Reading an antibody interface, mutant by mutant

The surface this antibody covers is mostly helical, a mix of hydrophobic and polar side chains with an acidic loop at one edge. It belongs to a DUF4351 domain-containing protein from Cyanophyceae. All structures and binding effects here come from computation, with nothing measured.

Target sequence: MNLSQAYLEWEQQTELRGVEIGKEQERREIVENLLLARFGELDSQLAAIIPPILNLPATEYASLLLQFSSWSCEELLARFE

Starting antibody Fv: VH: QVQLVQSGAEVKKPGSSVKVSCKASGGTFSSQFISWVRQAPGQGLEWMGWILTFFSITNYAQKFQGRVIITADESSNTAYMELNSLKSEDTAVYYCAKNPKPSATEDVYTYGLVGYIWGQGTMVTVSS VL: DIVLTQTPLSLPVSLGDQASISCRSSQSVVYSSGNTYFHWYLQKPGQSPKLLIYKVSNLESGVPDRFSGSGSGTDFTLKISRVEAEDLGVYFCSQLNPKIYITFGAGTKLELK

Structure prediction before any mutation:
Amino acid sequence: MNLSQAYLEWEQQTELRGVEIGKEQERREIVENLLLARFGELDSQLAAIIPPILNLPATEYASLLLQFSSWSCEELLARFE
Amino acid sequence: QVQLVQSGAEVKKPGSSVKVSCKASGGTFSSQFISWVRQAPGQGLEWMGWILTFFSITNYAQKFQGRVIITADESSNTAYMELNSLKSEDTAVYYCAKNPKPSATEDVYTYGLVGYIWGQGTMVTVSS
Amino acid sequence: DIVLTQTPLSLPVSLGDQASISCRSSQSVVYSSGNTYFHWYLQKPGQSPKLLIYKVSNLESGVPDRFSGSGSGTDFTLKISRVEAEDLGVYFCSQLNPKIYITFGAGTKLELK
Repeated sequence: MNLSQAYLEWEQQTELRGVEIGKEQERREIVENLLLARFGELDSQLAAIIPPILNLPATEYASLLLQFSSWSCEELLARFE
Repeated sequence: QVQLVQSGAEVKKPGSSVKVSCKASGGTFSSQFISWVRQAPGQGLEWMGWILTFFSITNYAQKFQGRVIITADESSNTAYMELNSLKSEDTAVYYCAKNPKPSATEDVYTYGLVGYIWGQGTMVTVSS
Repeated sequence: DIVLTQTPLSLPVSLGDQASISCRSSQSVVYSSGNTYFHWYLQKPGQSPKLLIYKVSNLESGVPDRFSGSGSGTDFTLKISRVEAEDLGVYFCSQLNPKIYITFGAGTKLELK
């Protein structure tokens, strides 16, 4: 399996998992747990960006989750204010 | 009903490793916090670490950093805790614990890390 | 690390007594969000711990209203207005630090006189 095929398979698996978790209640729980794990607590500023995150198109939602480790709190807040 | 069922008791020699399993049934496993807590005989509770499943994000108590490895297998709904370089002081009951699903009381889910649901415990005895 | 000091370590009671258990943290557990991630567990002999009270004063589902929790900052209290046999066991306080680590008090054994 070459690198391009491995990358595409990884990307498809991750995207499918994001879509399968994508019922609104499950999406909310995932985002809440991810923000909690990343930033230590879910304060009112972080809680306020959850609805806009949940309203992302599925592919953008999946892309955000794949890149969560690279986002700072300030970047996330600025993007979804 | 959500349940956490742990692997059976183990007897180990000093210097060896143990890997305890925690299988979740009856609920959502993916993207959930699973914590590991131990209790030495006659002692209190000691948090070892947690994993956020699916993303495999871990956090370990400073005391166990370098000796503990917490993992999860999504295909089997099972979390694992491996403790290396065992000493007699590691003799304890090891628990896994899971945060509940969101309920009408949002406050329970905002802390995300203190188990509402506990496994039955796994006795690990380290003796020569 | 945040150290939780429980008092007393042993609390002998008669059924029907009031009971009060204290837990003091080495530093404030009220965070910038205003949340206080302070909880109480009961462990009966041979059983796993069970959540009783979360975030200081909120009763977990199925916990009788004879239990109450209170406190702020560094000082927290669990009270039982009338002890019943099913309440006997070891009570642990716990806290969650914003850097997502957990510590527990040493426990208070509620036992018959």

HC and LC denote the antibody's heavy and light chains, each numbered sequentially. Every mutant is made from, and compared with, the reference: the best design so far.

Problem. LC Tyr31 in CDR-L1 rests against target Glu41. What does LC Tyr31→Phe do?

Solution. It is predicted to strengthen binding and becomes the reference. The ring stays on Glu41 while the pose shifts: HC Lys101 gains a salt bridge to target Glu26, the HC Pro102 backbone hydrogen-bonds to target Gln25, and HC Val108 meets target Glu32. Losing the hydroxyl may allow a better overall seating.

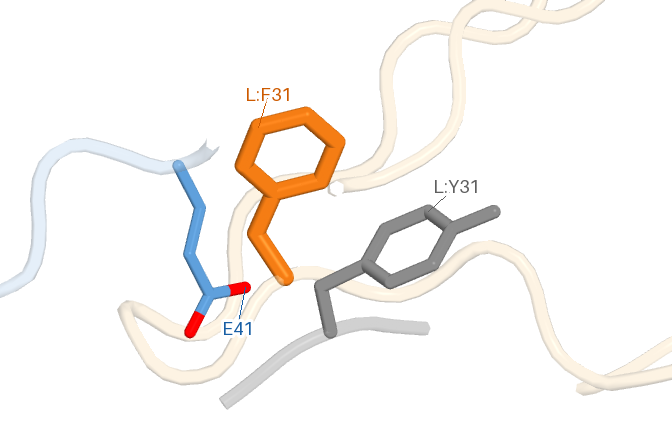
LC Tyr31→Phe beside target Glu41, with the old side chain gray, the new one orange and the target's residues blue. Dashes in these pictures mark polar contacts in a single prediction; the text follows the consensus of the predictions, so the two can differ.

Problem. HC Ser31 in CDR-H1 touches target Ile30 and makes a backbone hydrogen bond to Asn33; HC Tyr109 in CDR-H3 lies on target Leu36 and Leu42. How does HC Ser31→Asn + HC Tyr109→Thr fare?

Solution. The pair is predicted to weaken binding. The antibody docks differently, with Asn31 grazing target Ile30 and Leu65, and Thr109 on target Leu66. Removing the ring from its leucine patch may loosen the original placement.

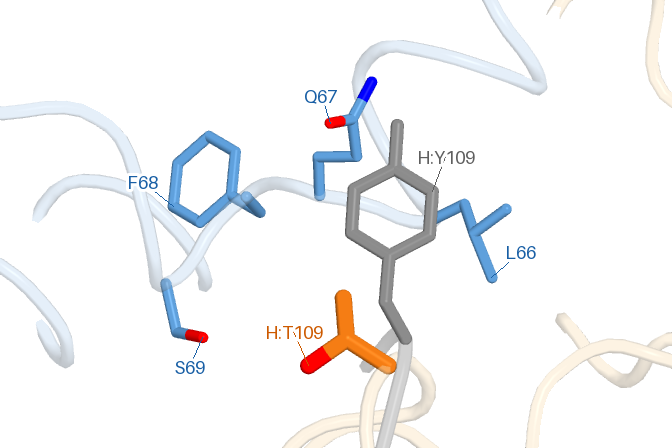
HC Tyr109→Thr near target Leu66, Gln67, Phe68 and Ser69, with the old binder laid onto the new pose.

Problem. HC Val108 contacts target Glu32 and Asn33. LC Pro98 in CDR-L3 lies against target Glu41, their backbones hydrogen-bonded. Is there room for HC Val108→Tyr + LC Pro98→Phe?

Solution. This mutant is predicted to be severely damaging, and no reliable pose emerges. The rings may crowd close contacts, or the loop may need proline's rigidity.

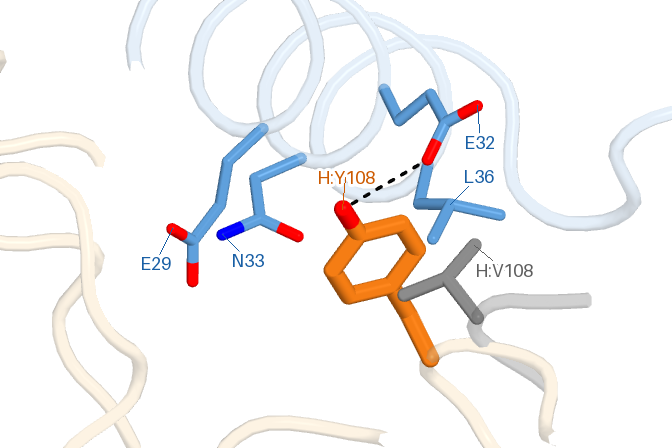
HC Val108→Tyr with target Glu29, Glu32, Asn33 and Leu36.

Problem. HC Phe54 in CDR-H2 has no lasting target contact, while HC Ser31 and Tyr109 still meet the target's helix and leucines. What of HC Ser31→Asn + HC Phe54→Ile + HC Tyr109→Thr?

Solution. The trio is predicted to be beneficial and is the new reference. Ile54 reaches target Ile30, Thr109 meets Leu42, and Asn31 touches Ile30 while hydrogen-bonding to Asn33 and the Glu29 backbone. As the pose shifts, HC Leu113 gains target Leu36, LC Phe31 gains Gly40 and LC Ser33 bonds to Glu41. HC Gln32, Leu52 and Phe55 let go of target Glu29, Leu34 and Phe68, respectively.

Only Ile54 distinguishes this mutant from the earlier pair. Its branched side chain probably fits target Ile30 and lets the asparagine settle where its amide finds partners.

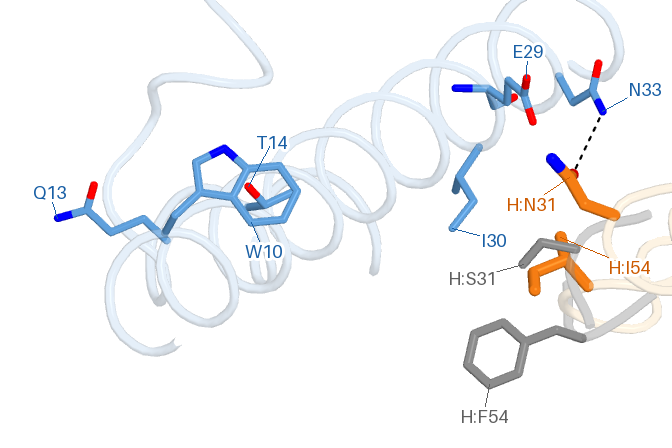
HC Ser31→Asn + HC Phe54→Ile with target Glu29, Ile30 and Asn33.

Problem. HC Leu113 touches target Leu36, LC Phe31 covers Gly40 and Glu41, and LC Ser33 hydrogen-bonds to Glu41 beside Asp43. What follows from HC Leu113→Phe + LC Phe31→Tyr + LC Ser33→Ile?

Solution. Binding is predicted to weaken greatly, with no dependable pose. Isoleucine cannot offer serine's side-chain hydrogen bond, though the added bulk and restored hydroxyl may also contribute.

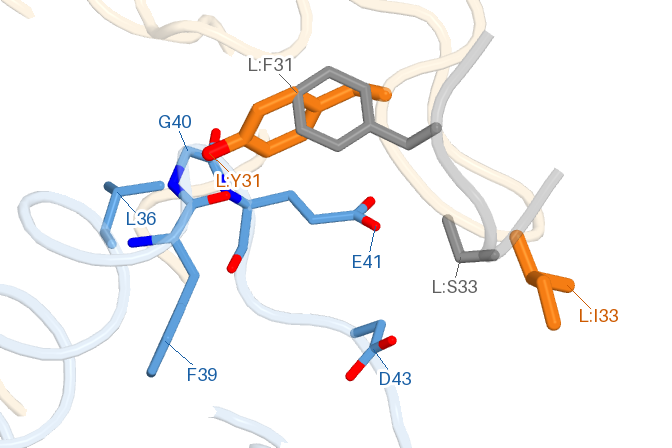
LC Phe31→Tyr + LC Ser33→Ile, laid onto the reference pose near target Gly40, Glu41 and Asp43.

Problem. HC Tyr111 in CDR-H3 has no persistent target contact; LC Ile100 in CDR-L3 sits on target Phe39 and Gly40. How about HC Tyr111→Lys + LC Ile100→Leu?

Solution. These edits are predicted to be deleterious. The antibody binds in another orientation, with Leu100 on target Thr59, Ala62 and Ser63, and Lys111 still unengaged. Either edit might unsettle the original fit.

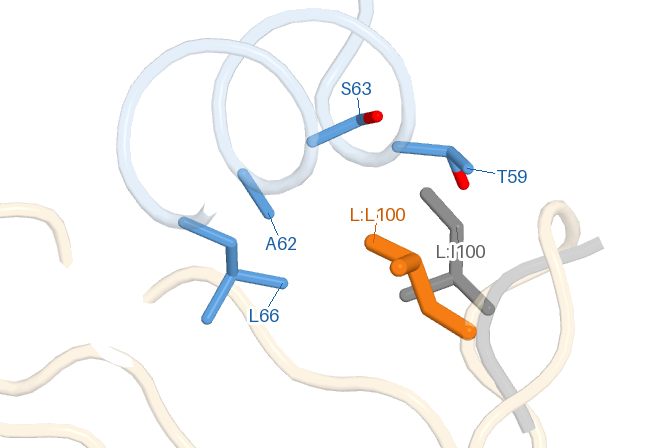
LC Ile100→Leu near target Thr59, Ala62 and Ser63, with the old binder laid onto the new pose.

Problem. HC Phe33 spans target Asn33, Leu36 and Ala37, HC Phe55 covers Ile30 and Leu34, and LC Tyr37 hydrogen-bonds to Glu41. What happens with HC Phe33→Leu + HC Phe55→Val + LC Tyr37→Asp?

Solution. The combination is predicted to be highly damaging, and its placement is uncertain. Smaller side chains probably cover the helix poorly, and aspartate may repel Glu41.

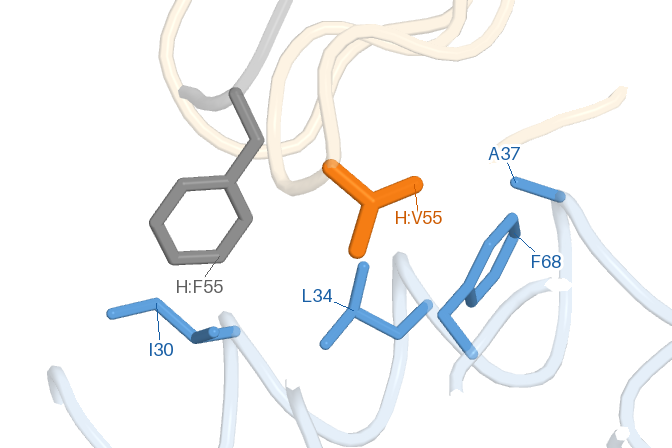
HC Phe55→Val, laid onto the reference pose near target Ile30, Leu34, Ala37 and Phe68.

Problem. HC Leu52 leans on target Asn33, and LC Ser33 and Asn35 hydrogen-bond to target Glu41. What is expected of HC Leu52→Glu + LC Ser33→Tyr + LC Asn35→Leu?

Solution. A large weakening of binding is predicted, without a trustworthy pose. Glu41 likely loses its small polar partners, while Glu52 may bury a charge against the helix.

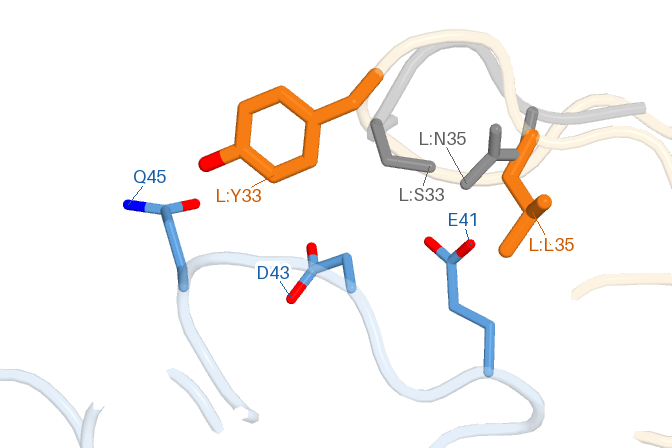
LC Ser33→Tyr + LC Asn35→Leu, laid onto the reference pose near target Glu41, Asp43 and Gln45.

Problem. HC Tyr111 makes no steady contact with the target. What does HC Tyr111→Lys do alone?

Solution. It is predicted to be strongly deleterious, leaving the pose unresolved. Target contacts cannot explain this; an effect on the shape of CDR-H3 is possible.

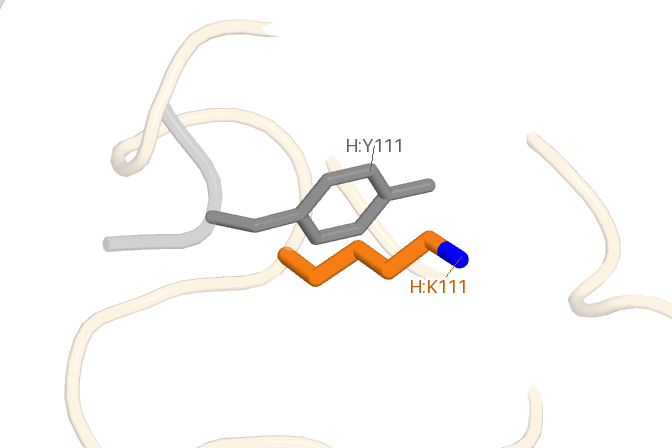
HC Tyr111→Lys, laid onto the reference pose, with no target residue close enough to draw.

Problem. HC Thr110 stays clear of the target, and LC Ile100 contacts target Phe39 and Gly40. How does HC Thr110→Ile + LC Ile100→Leu compare?

Solution. It is predicted to weaken binding sharply, and no credible complex results. Leucine's different branching might disturb the fit, but the two edits cannot be separated here.

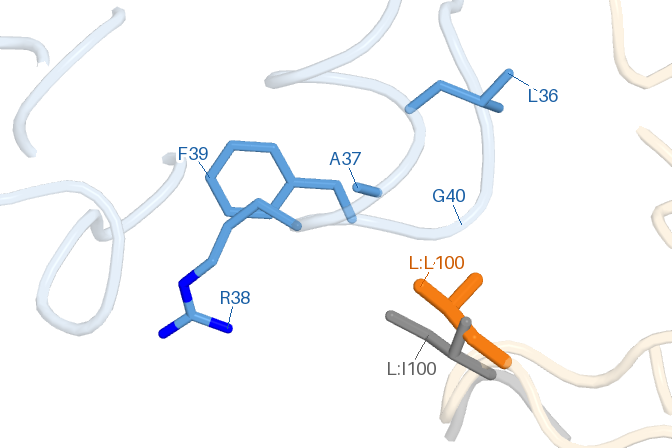
LC Ile100→Leu, laid onto the reference pose near target Ala37, Arg38, Phe39 and Gly40.

Problem. Neither HC Pro100 nor HC Thr110, both in CDR-H3, holds on to the target. What comes of HC Pro100→Ile + HC Thr110→Ile?

Solution. The pair is predicted to be neutral, so the reference stays. Neither isoleucine engages the target, and HC Leu113 slips off target Leu36. Ile110 thus seems acceptable, at least in this company.

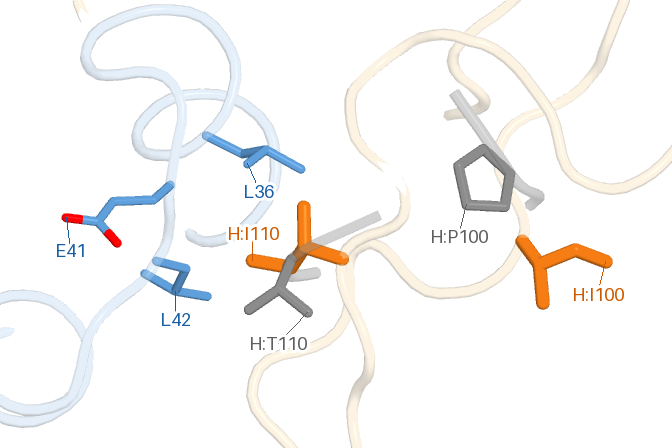
HC Pro100→Ile + HC Thr110→Ile with target Leu36, Glu41 and Leu42.

Problem. HC Asn31 hydrogen-bonds to target Glu29 and Asn33, HC Thr109 touches Leu42, and LC Ser33 bonds to Glu41. What about HC Asn31→Leu + HC Thr109→Asn + LC Ser33→Leu?

Solution. This is predicted to be very damaging, with no settled pose. The leucines remove hydrogen-bonding groups at both ends of the site, a plausible cause, and Asn109 is a more polar neighbor for Leu42.

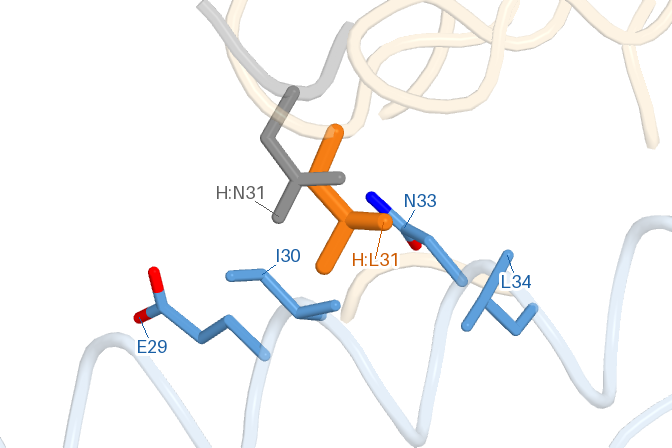
HC Asn31→Leu, laid onto the reference pose near target Glu29, Ile30, Asn33 and Leu34.

Problem. HC Trp50 in CDR-H2 covers target Ala37, and LC Tyr37 both rests on and hydrogen-bonds to target Glu41. What does HC Trp50→Tyr + LC Tyr37→Glu bring?

Solution. Binding is predicted to weaken markedly, and the docking becomes unreliable. Again an acid would face Glu41, suggesting repulsion, though the smaller ring over Ala37 may share the blame.

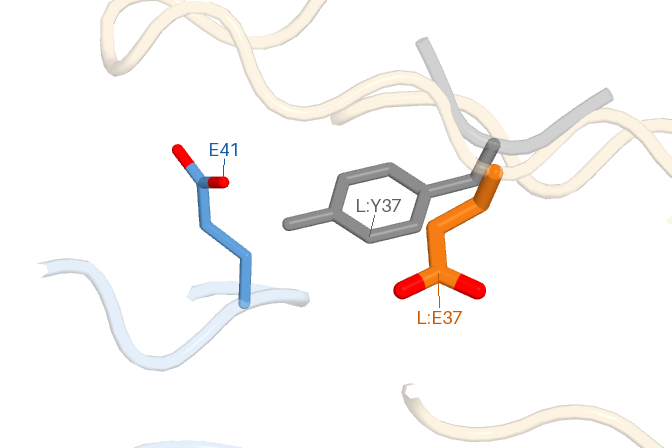
LC Tyr37→Glu, laid onto the reference pose beside target Glu41.

Problem. HC Tyr111 and HC Gly115, both in CDR-H3, lack stable target contacts. How does HC Tyr111→Lys + HC Gly115→Ile turn out?

Solution. It is predicted to be advantageous and takes over as the reference. Neither new residue engages the target, so contacts offer no explanation. Since Lys111 alone is predicted to be harmful, Ile115 makes the difference in this pairing, perhaps by restraining the loop.

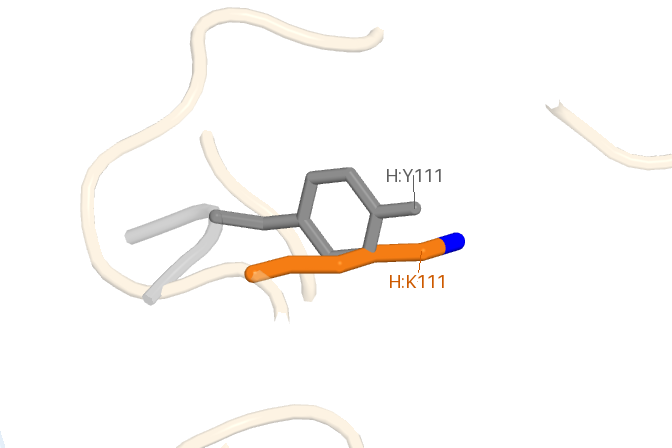
HC Tyr111→Lys, with no target residue near enough to draw.

Problem. HC Gln32 and HC Ala104 have no regular target partner, while LC Ile100 lies on target Phe39 and Gly40. What is the effect of HC Gln32→Ser + HC Ala104→Asp + LC Ile100→Leu?

Solution. The set is predicted to be tolerated, without displacing the reference. Ser32 and Asp104 remain unengaged, and Leu100 only brushes the target from Ala37 to Gly40. Leucine can apparently serve here in some backgrounds.

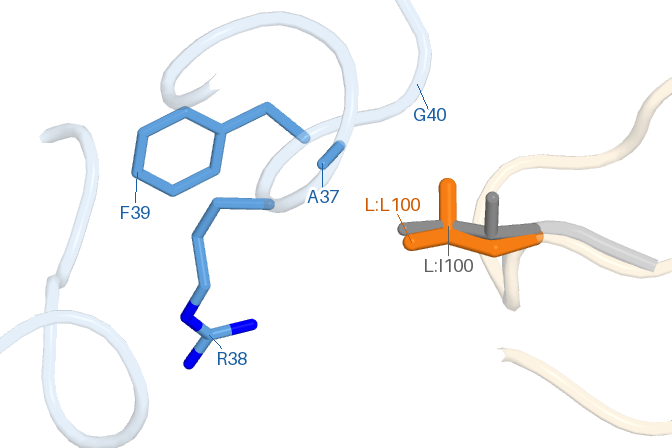
LC Ile100→Leu near target Ala37, Arg38, Phe39 and Gly40, with the old binder laid onto the new pose.

Problem. HC Pro102 in CDR-H3 sits against target Glu29 and Asn33. Does HC Pro102→Val matter?

Solution. It is predicted to be neutral and is not kept. Valine retains Asn33 and trades Glu29 for Glu32, suggesting that another compact side chain can do the job.

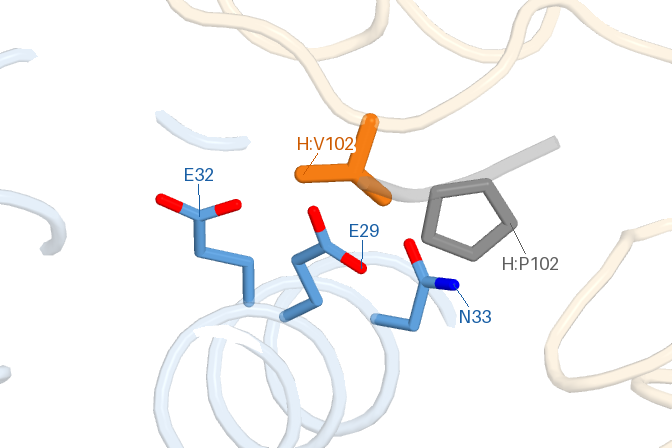
HC Pro102→Val with target Glu29, Glu32 and Asn33.

Problem. HC Phe55 touches target Leu34, HC Pro102 touches Glu29 and Asn33, and LC Phe31 covers Gly40 and Glu41. How does HC Phe55→Gly + HC Pro102→Tyr + LC Phe31→Leu fare?

Solution. The mutant is predicted to weaken binding. Gly55 loses contact, Tyr102 only skims Glu29, and Leu31 keeps just Glu41. HC Leu52 picks up target Leu34 and LC Ile100 picks up Ala37, but HC Leu113 leaves Gly40. The new packing seemingly cannot repay the losses.

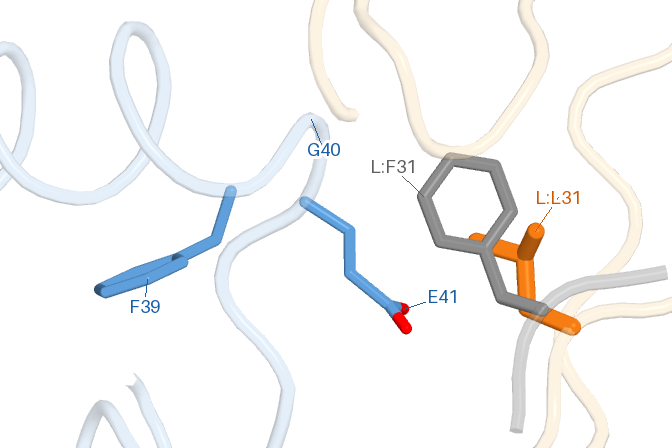
LC Phe31→Leu with target Phe39, Gly40 and Glu41.

Problem. HC Phe33 spans target Asn33, Leu36 and Ala37, HC Ile54 meets Ile30, and HC Pro102 meets Glu29 and Asn33. What results from HC Phe33→Leu + HC Ile54→Phe + HC Pro102→Tyr?

Solution. It is predicted to be deleterious. Leu33 keeps only Leu36, Phe54 disengages, and Tyr102 hardly reaches Glu29. HC Leu52 gains target Leu34, but HC Asn31 loses a hydrogen bond to Asn33 and HC Leu113 loses Gly40. A looser hold around target Asn33 is the likely cost.

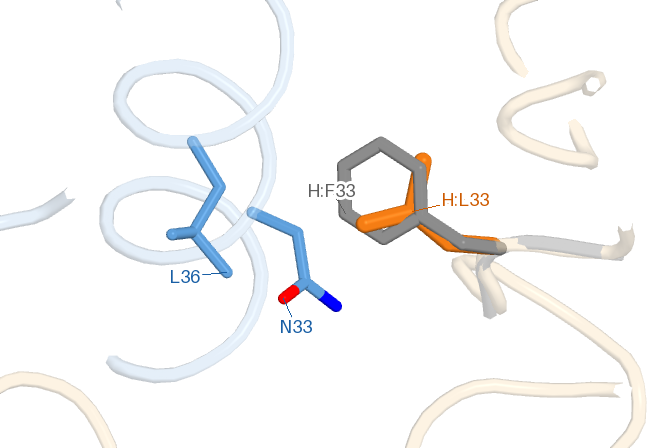
HC Phe33→Leu near target Asn33 and Leu36, with the old binder laid onto the new pose.

The best design therefore carries LC Tyr31→Phe + HC Ser31→Asn + HC Phe54→Ile + HC Tyr109→Thr + HC Tyr111→Lys + HC Gly115→Ile. It is predicted to bind far better than the start, through a confidently modelled interface.

Final design: VH: QVQLVQSGAEVKKPGSSVKVSCKASGGTFSNQFISWVRQAPGQGLEWMGWILTIFSITNYAQKFQGRVIITADESSNTAYMELNSLKSEDTAVYYCAKNPKPSATEDVTTKGLVIYIWGQGTMVTVSS VL: DIVLTQTPLSLPVSLGDQASISCRSSQSVVFSSGNTYFHWYLQKPGQSPKLLIYKVSNLESGVPDRFSGSGSGTDFTLKISRVEAEDLGVYFCSQLNPKIYITFGAGTKLELK

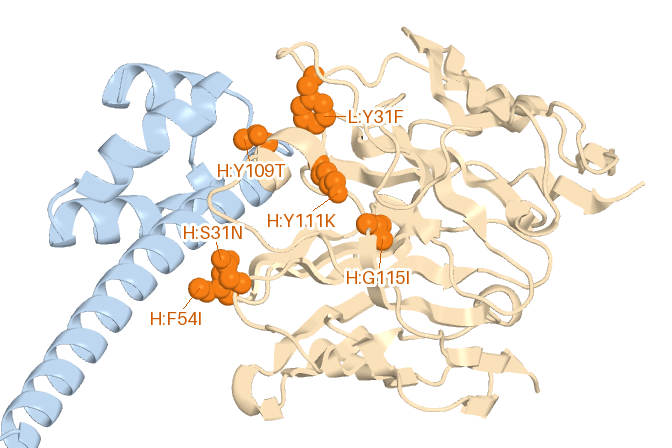
The final complex, target pale blue and binder pale orange, with side chains that differ from the start as orange spheres.

What does this target want? Along its helix, the predictions favor a hydrogen-bonding amide at HC 31 for Glu29 and Asn33, a branched hydrophobe at HC 54 for Ile30, and a compact residue at HC 102. The aromatics HC Phe33, Trp50 and Phe55 cover the stretch from target Asn33 to Ala37, with HC Leu52 alongside and HC Ile57 on target Phe68. HC Val108, Thr109 and Leu113 cover the patch formed by target Leu36 and Leu42.

At the target's loop, the predictions favor phenylalanine at LC 31, an aliphatic residue at LC 100, and uncharged hydrogen-bond donors at LC 33, 35 and 37 around Glu41. They disfavor acids facing Glu41, bulky or hydrophobic replacements for its polar partners, and smaller substitutes for the helix-covering rings, although these lessons come from combined edits. They also favor judging edits in context: HC Lys111 is predicted to help only when Ile115 accompanies it.